# Fitting a minibinder to a type IV secretion Rhs protein

How can a small helical protein hold a surface that mixes exposed aromatic rings, greasy side chains and positive charges? That is the problem posed by this site, a short helix and nearby loops on the type IV secretion protein Rhs from Alphaproteobacteria.

Target, possibly a single domain: MAGRKLTPGETDLARSIYGSQIDYTKVLIFDEKWKFFMPSDRAHAPNGNIYFPGIGGAKYFTDFSAAPLDNKSTFIHEMGHVWQHQRGLNVIVRAALKRNYDYSEVFTTGDYFALGMEQQAEFLSDYYLLKNGVIMPDKPDKSEFDRVMPKVLGGTTAP

Starting binder, 81 residues: MLFAYTRRSSRFARRKLDYLERKVRAFRAEGVDASELFAAIRLLRRRVRRGEDDDYFEALMLLIVAVEEEEAARRARRRAV

Backbone model:
Amino acid sequence: MAGRKLTPGETDLARSIYGSQIDYTKVLIFDEKWKFFMPSDRAHAPNGNIYFPGIGGAKYFTDFSAAPLDNKSTFIHEMGHVWQHQRGLNVIVRAALKRNYDYSEVFTTGDYFALGMEQQAEFLSDYYLLKNGVIMPDKPDKSEFDRVMPKVLGGTTAP
Amino acid sequence: MLFAYTRRSSRFARRKLDYLERKVRAFRAEGVDASELFAAIRLLRRRVRRGEDDDYFEALMLLIVAVEEEEAARRARRRAV
Repeated sequence: MAGRKLTPGETDLARSIYGSQIDYTKVLIFDEKWKFFMPSDRAHAPNGNIYFPGIGGAKYFTDFSAAPLDNKSTFIHEMGHVWQHQRGLNVIVRAALKRNYDYSEVFTTGDYFALGMEQQAEFLSDYYLLKNGVIMPDKPDKSEFDRVMPKVLGGTTAP
Repeated sequence: MLFAYTRRSSRFARRKLDYLERKVRAFRAEGVDASELFAAIRLLRRRVRRGEDDDYFEALMLLIVAVEEEEAARRARRRAV
């Protein structure tokens, strides 16, 4: 099945977080899993494209800019892996390592690019939710994320 | 099926990792920077040795795909010459 390009709304949605860091014209969206062994309940972006194979958080939408907020947040998370791919990281190899989503150390270190790849994507998807008024009692205030964001967007030191 | 895979997968995983490591050593001998592939193999061997992590099957399959893609890319570069 051929992938589809981002809609203008999806491009604007991703640009609100990633700015000009991503070449959005190279991104394709699929309504299927990438490989048979991938879970159907998890969206994934192994190769610079994004796969939405299933239900709940992995649900496909023809335009994520019109999707429920949780699905928009998932889209933002996966665009984080697209950005990693476009920076030359081998997302497939690094995804074979044990997954860690706990990015809390970044509020002490200030070093976003030292986070693991899932930590990087999860940080930005949670930031998107915070920007949209979601209350997360187990997370620091949005102001702590705002303090880190200049290093995310202005200081690319990744390989 | 997953539970049966976990028990047999320990032996299968070890043998597959040995095969993948031989492939990756050959890539390095041909000039490929294989440091991330070796690191992934080492870490996955540790997970398999501990025997407690039933999600290492996905990681093994991802690693197989990564090695196969590297092999395909090398073949494509050689044919382009």

All structures and binding effects here are computed by modelling, not measured. Each mutant is built on and compared with the parent sequence, the best design so far, which changes only where stated. Swaps always refer to the binder.

## 1. E36W

Would E36W hurt the binder's grip on the target?

Result: Yes, it is predicted to weaken binding. Glu36, on the binder's second helix, forms a salt bridge with target Arg94. Tryptophan is bulky and cannot supply that negative charge, which may be why the mutant finds no reliable placement.

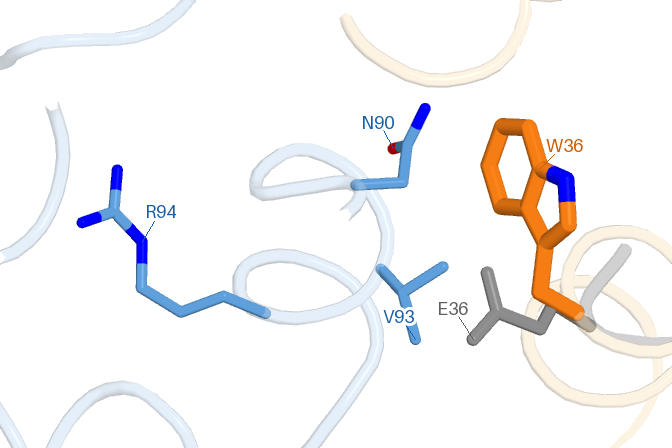
E36W beside target Val93 and Arg94, with the old side chain gray, the new one orange and target residues blue. Dashes in these pictures mark polar contacts in a single prediction; the discussion ignores those that don't recur across predictions.

## 2. E36L+L63F

How does E36L+L63F change affinity for the target?

Result: It probably lowers it, and the modelled complex is uncertain. The partner for target Arg94 is again removed, while Leu63, which grazes target Ala96 from the binder's third helix, grows into a ring. Either swap could be responsible.

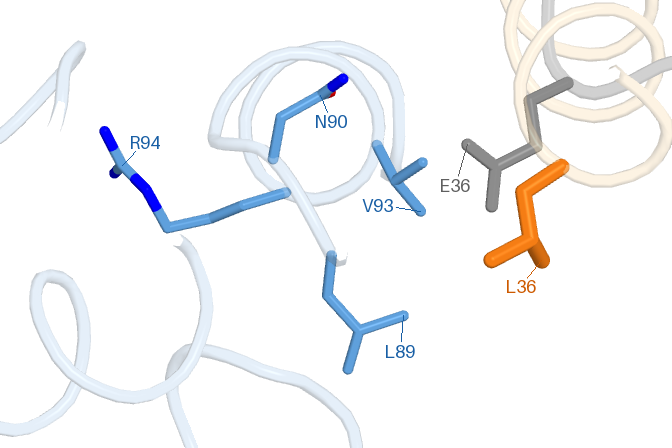
E36L near target Val93 and Arg94.

## 3. A66L

Is A66L a weaker or stronger partner for the target?

Result: Weaker, the prediction suggests. Ala66, on the third helix, lightly brushes target Ile92 and Val93. With leucine, no dependable arrangement emerges, perhaps because the gap is too narrow.

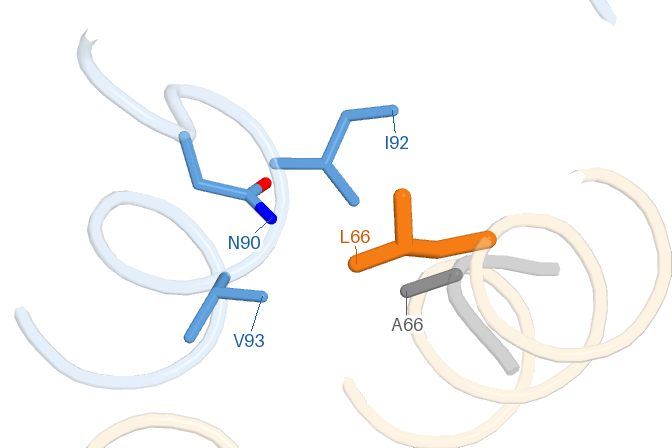
A66L near target Ile92 and Val93.

## 4. M61R

For M61R, in which direction does binding move?

Result: Downward, with predicted binding deteriorating and the docking unresolved. Met61 reaches from the third helix to target Phe36 and Phe37. These rings likely prefer its flexible, nonpolar chain to a charge that is costly to strip of water.

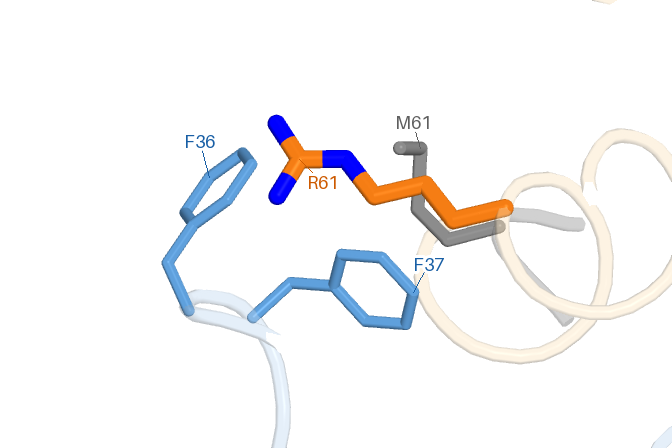
M61R beside target Phe36 and Phe37.

## 5. L62A

Where does L62A belong: stronger binder, weaker binder or no change?

Result: Weaker binder, as modelled, with no trustworthy placement. Leu62, on the third helix, nestles among target Phe37, Ile92, Ala95 and Ala96. Alanine presumably leaves this hydrophobic hollow underfilled.

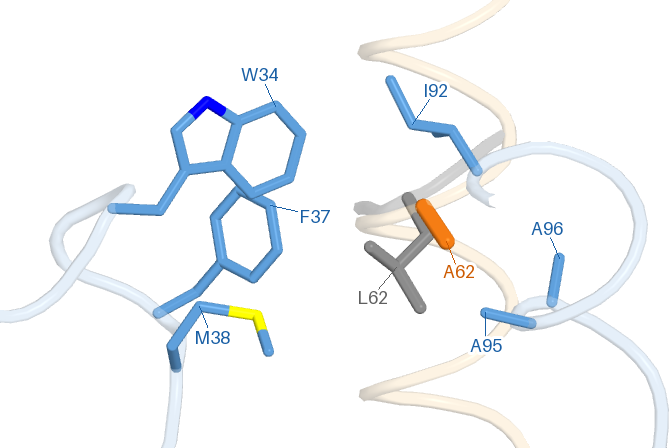
L62A, laid onto the earlier design's pose, among target residues including Phe37, Ile92, Ala95 and Ala96.

## 6. L43Y+F57D

Would L43Y+F57D loosen the binder's hold?

Result: No, predicted binding holds about steady. On the second helix, Leu43 rests against target Leu97, and tyrosine reaches Lys98 too. On the third, Asp57 gives up phenylalanine's faint contact with target Phe37, while binder Ala66 settles against target Ile92. Gains and losses may cancel.

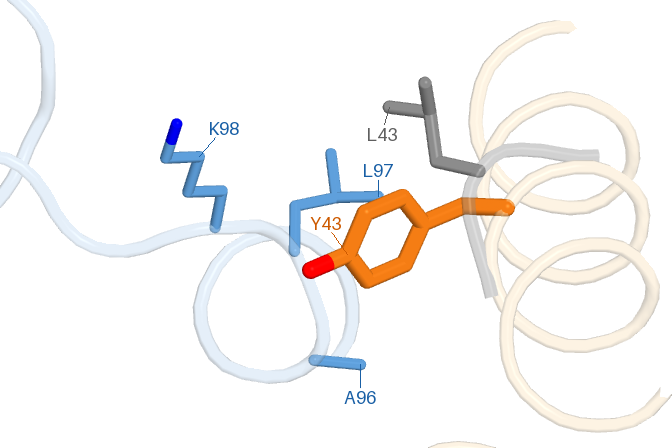
L43Y beside target Leu97 and Lys98.

## 7. E69Y

What does E69Y do to affinity?

Result: It probably leaves it about unchanged. Glu69, on the third helix, only skims target Trp34 and Ile92. The mutant's position on the target is uncertain, so there is no evidence that the new ring finds a partner.

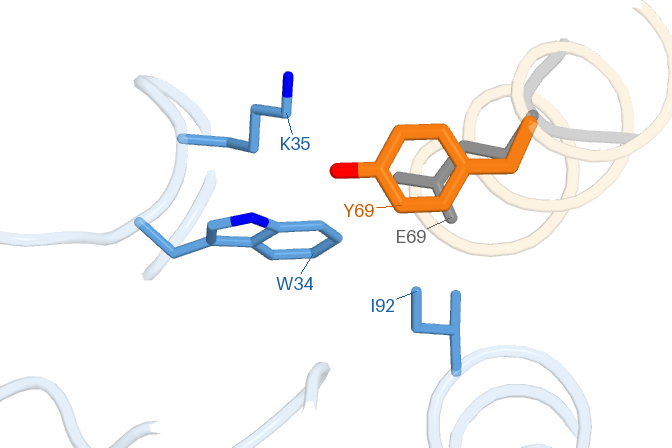
E69Y near target Trp34 and Ile92.

## 8. R14L

Does R14L make a weaker or stronger partner?

Result: Much stronger, by prediction. Position 14, on the first helix, has no lasting target contact with either side chain. Yet binder Leu62 gains target Trp34, and Leu63 closes on target Ala96. Leucine may steady the fold in an arginine-rich stretch, though that is inference. R14L joins the parent sequence.

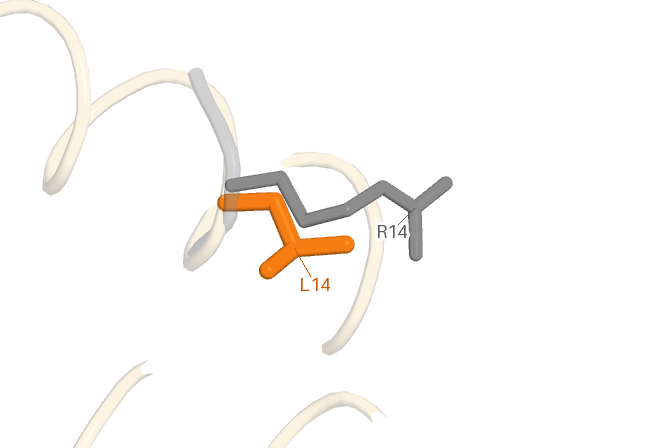
R14L, with no target residue close enough to draw.

## 9. L63A

Which way does binding shift with L63A?

Result: Sharply downward in the model. Leu63 now lies against target Ala96, and shortening it leaves no convincing complex. Its bulk probably seals this part of the interface, and may also support the binder's fold.

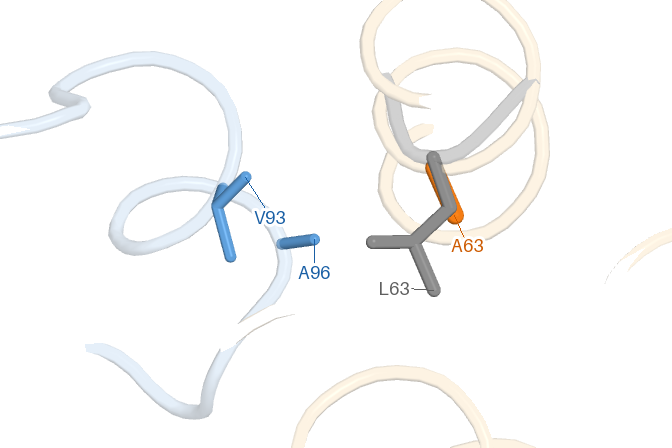
L63A near target Val93 and Ala96.

## 10. L43Y

How should L43Y be sorted: stronger, weaker or unchanged?

Result: A weaker predicted binder. Leu43 only grazes target Leu97 in this parent, whereas tyrosine presses on Leu97 and Lys98 and hydrogen bonds to the Lys98 backbone. Binder Ala66 also gains target Ile92. However, binder Arg47 loses its hydrogen bond to the target's Ala96 backbone, and Leu62 loses target Trp34. The ring seems to buy local contact by shifting the binder.

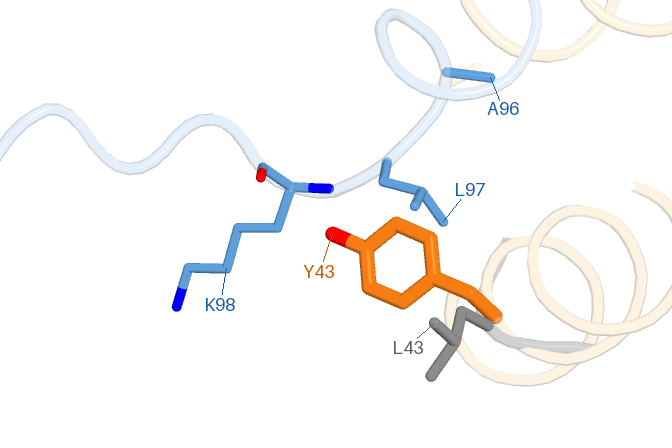
L43Y beside target Ala96, Leu97 and Lys98.

## 11. R74V

Would R74V hurt the grip on the target?

Result: No, it is expected to improve it. Neither residue at position 74, far along the third helix, steadily touches the target. Elsewhere, binder Glu36 gains contact with target Val93, and Val65 with target Lys35. The effect looks indirect, possibly through less positive charge on a binder facing a basic site. R74V is carried forward alongside R14L.

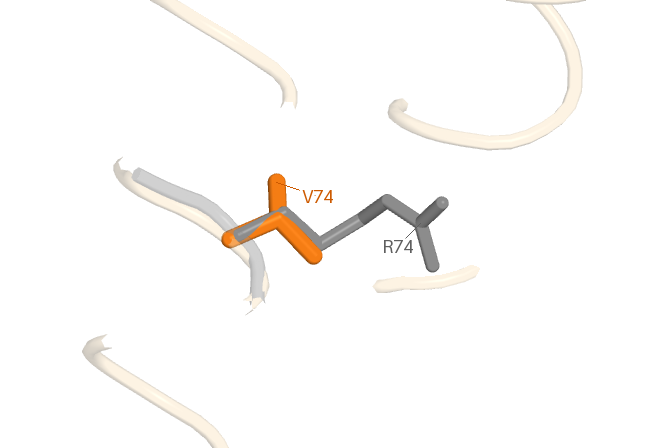
R74V, with no target residue near enough to show.

## 12. A59Q+A66G

How does A59Q+A66G affect affinity?

Result: It probably lowers it greatly. On the third helix, Gln59 keeps alanine's contact with target Ala96, and Gly66 still only skims the surface around target Ile92. Binder Leu43 gains target Leu97, but Arg47 loses its backbone hydrogen bond, and Glu36 and Leu62 lose target Val93 and Trp34, respectively. Glutamine may crowd the interface, or glycine may loosen the helix.

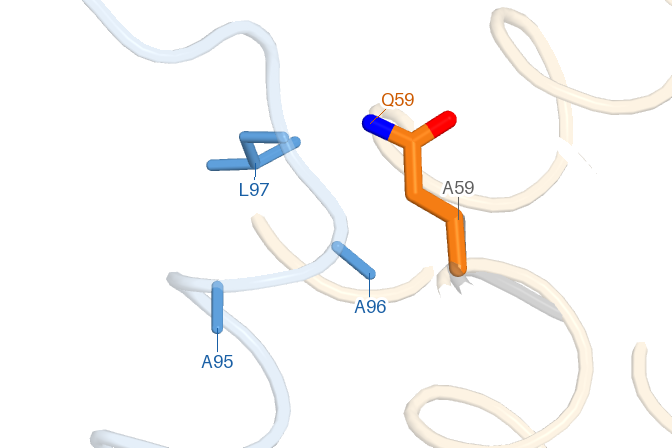
A59Q near target Ala95, Ala96 and Leu97.

## 13. V24A+L43D

Is V24A+L43D a weaker or stronger partner?

Result: Stronger, according to the model. Position 24, on the first helix, stays clear of the target. Asp43 fits more closely against target Leu97 than leucine does and hydrogen bonds to the Lys98 backbone, although binder Glu36 and Val65 shed some packing.

Tyrosine makes such a bond without benefit, so aspartate's smaller size or negative charge may matter. Neither swap is tested alone, and both enter the parent sequence.

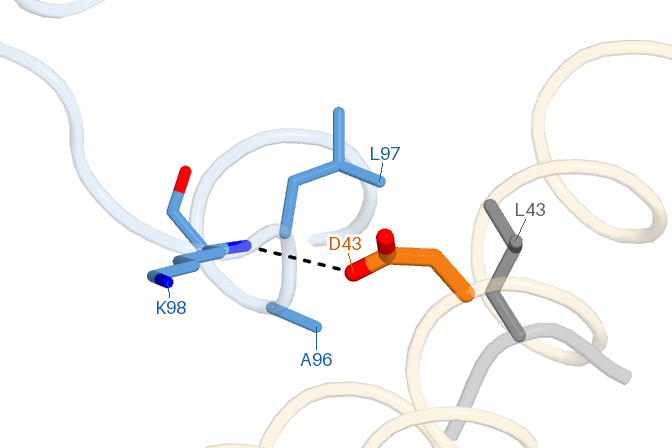
L43D beside target Leu97 and Lys98.

## 14. A59S

For A59S, what is the direction of any change in binding?

Result: Essentially none is predicted. Serine preserves alanine's contact with target Ala96 and adds a hydrogen bond to its backbone. That bond may merely repay the cost of taking the hydroxyl out of water.

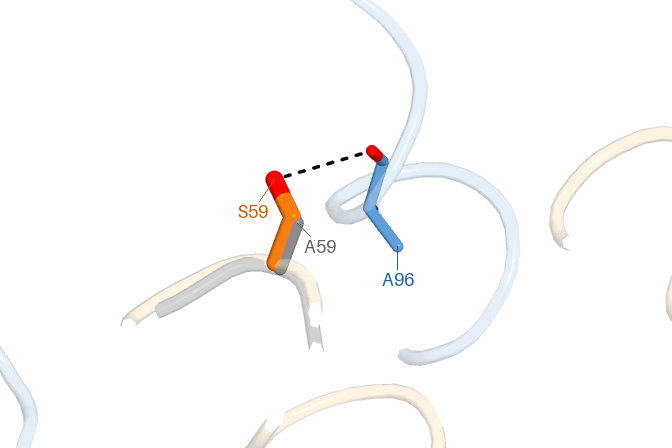
A59S beside target Ala96.

## 15. F12Y

Which bin suits F12Y: stronger, weaker or no change?

Result: No real change, as computed. Neither ring at position 12, on the first helix, makes sustained contact with the target, and the added hydroxyl appears tolerated.

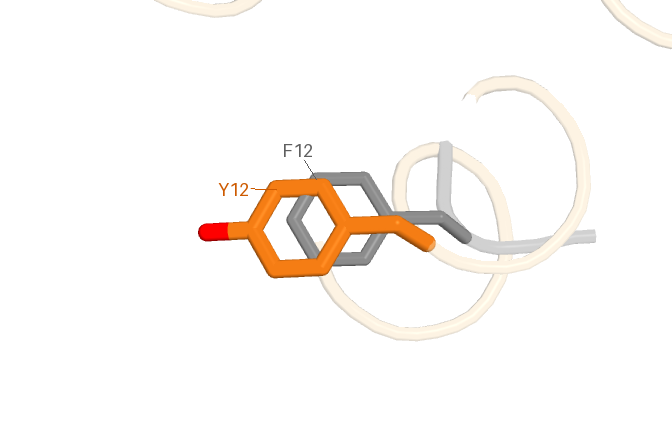
F12Y, with no target residue within drawing range.

## 16. V65A

Would V65A weaken the binder's hold?

Result: Yes, in the prediction. Val65, on the third helix, touches target Trp34 and Phe37, while alanine reaches only Trp34. Binder Glu58 also loses target Met38. Valine's branches seem necessary to span the two rings.

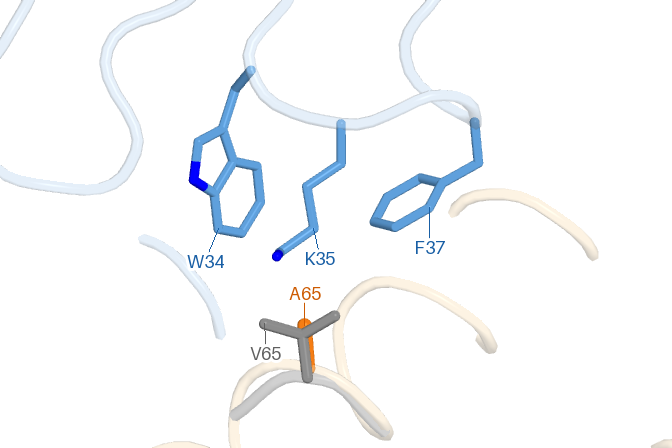
V65A beside target Trp34 and Phe37.

## 17. A59R

How does A59R change affinity?

Result: It probably lowers it steeply. Like serine, arginine touches target Ala96 and hydrogen bonds to its backbone. But it brings a positive charge close to target Arg99, and binder Asp43 loses its bond to target Lys98. Repulsion and bulk are plausible causes.

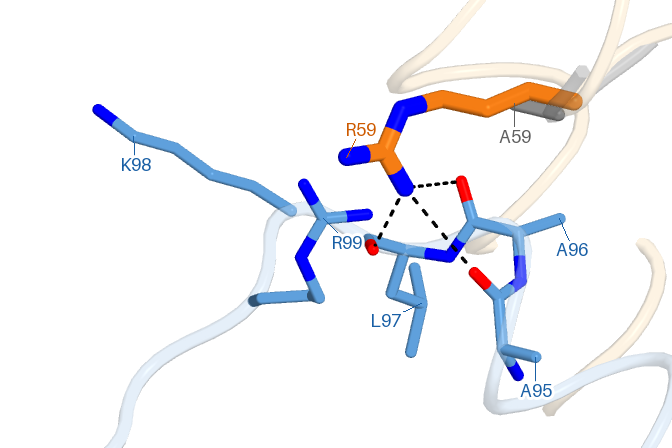
A59R near target Ala96, Lys98 and Arg99.

## 18. E36Q+E58P

Is E36Q+E58P a weaker or stronger partner?

Result: Far weaker, as modelled. Gln36 still touches target Arg94 but forms no salt bridge. Glu58, on the third helix, pairs with target Arg42 and leans on Met38, whereas proline only grazes target Phe37 and may distort the helix. Binder Leu37 gains target Val93, apparently too little compensation. The blame cannot be divided between the swaps.

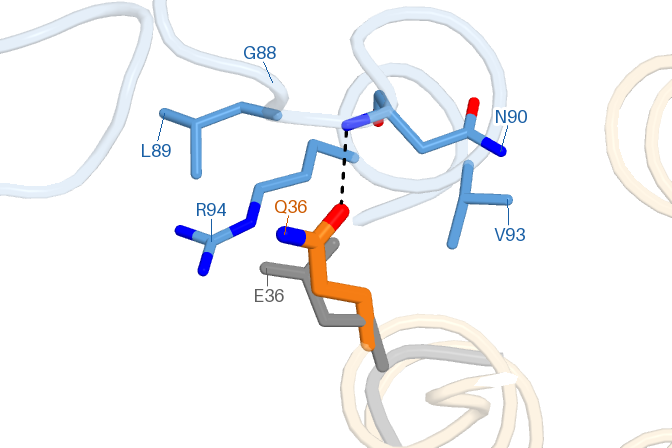
E36Q near target Val93 and Arg94.

## 19. E58L+L62V

Which way does E58L+L62V move binding?

Result: Strongly downward by prediction, with no credible docked arrangement. Leu58 cannot form glutamate's salt bridge with target Arg42. Valine is shorter than Leu62, which in the parent touches target Trp34, Phe37, Ile92, Ala95 and Ala96. Lost charge pairing, poorer filling or both could explain the drop.

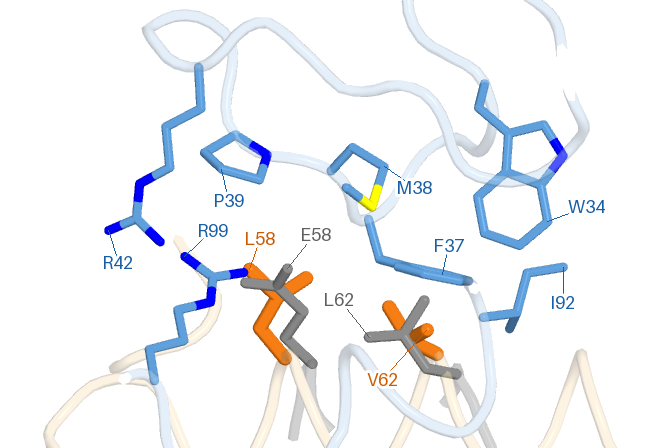
E58L+L62V among target residues including Trp34, Phe37, Arg42 and Ile92.

## What this target wants

The best design carries R14L+V24A+L43D+R74V. It is predicted to bind far better than the start, with a confidently modelled interface.

Final binder: MLFAYTRRSSRFALRKLDYLERKARAFRAEGVDASELFAAIRDLRRRVRRGEDDDYFEALMLLIVAVEEEEAAVRARRRAV

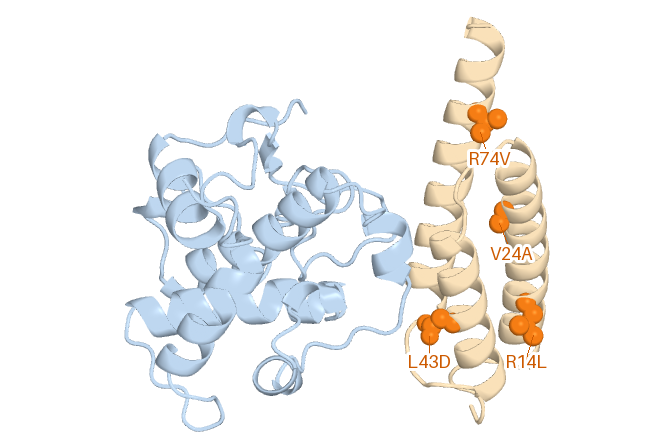
The final complex, with the target pale blue, the binder pale orange and side chains that differ from the start as orange spheres.

The predictions favor a hydrophobic face on the binder's third helix. Leu62 fills the hollow between the target's aromatic loop and short helix, Met61 covers target Phe36 and Phe37, Leu63 covers Val93 and Ala96, and Val65 spans Trp34 and Phe37. Binder Phe57 adds contact with target Phe37 but seems less essential.

Around that face, they favor acids at binder positions 36 and 58, opposite target Arg94 and Arg42, although position 58 is never changed alone. Binder Arg47 and Asp43 hydrogen bond to the target backbone at Ala96 and Lys98, with aspartate's benefit seen only alongside V24A. Small residues suit the binder's close approaches: alanine or serine at 59, and alanine at 66. Away from the interface, nonpolar replacements for binder Arg14 and Arg74 improve predicted binding.

The modelling argues against trimming the central hydrophobic side chains, putting a charge at 61, removing the salt-bridging acids, adding bulk at 43 or 66, and placing a positive charge near target Arg99.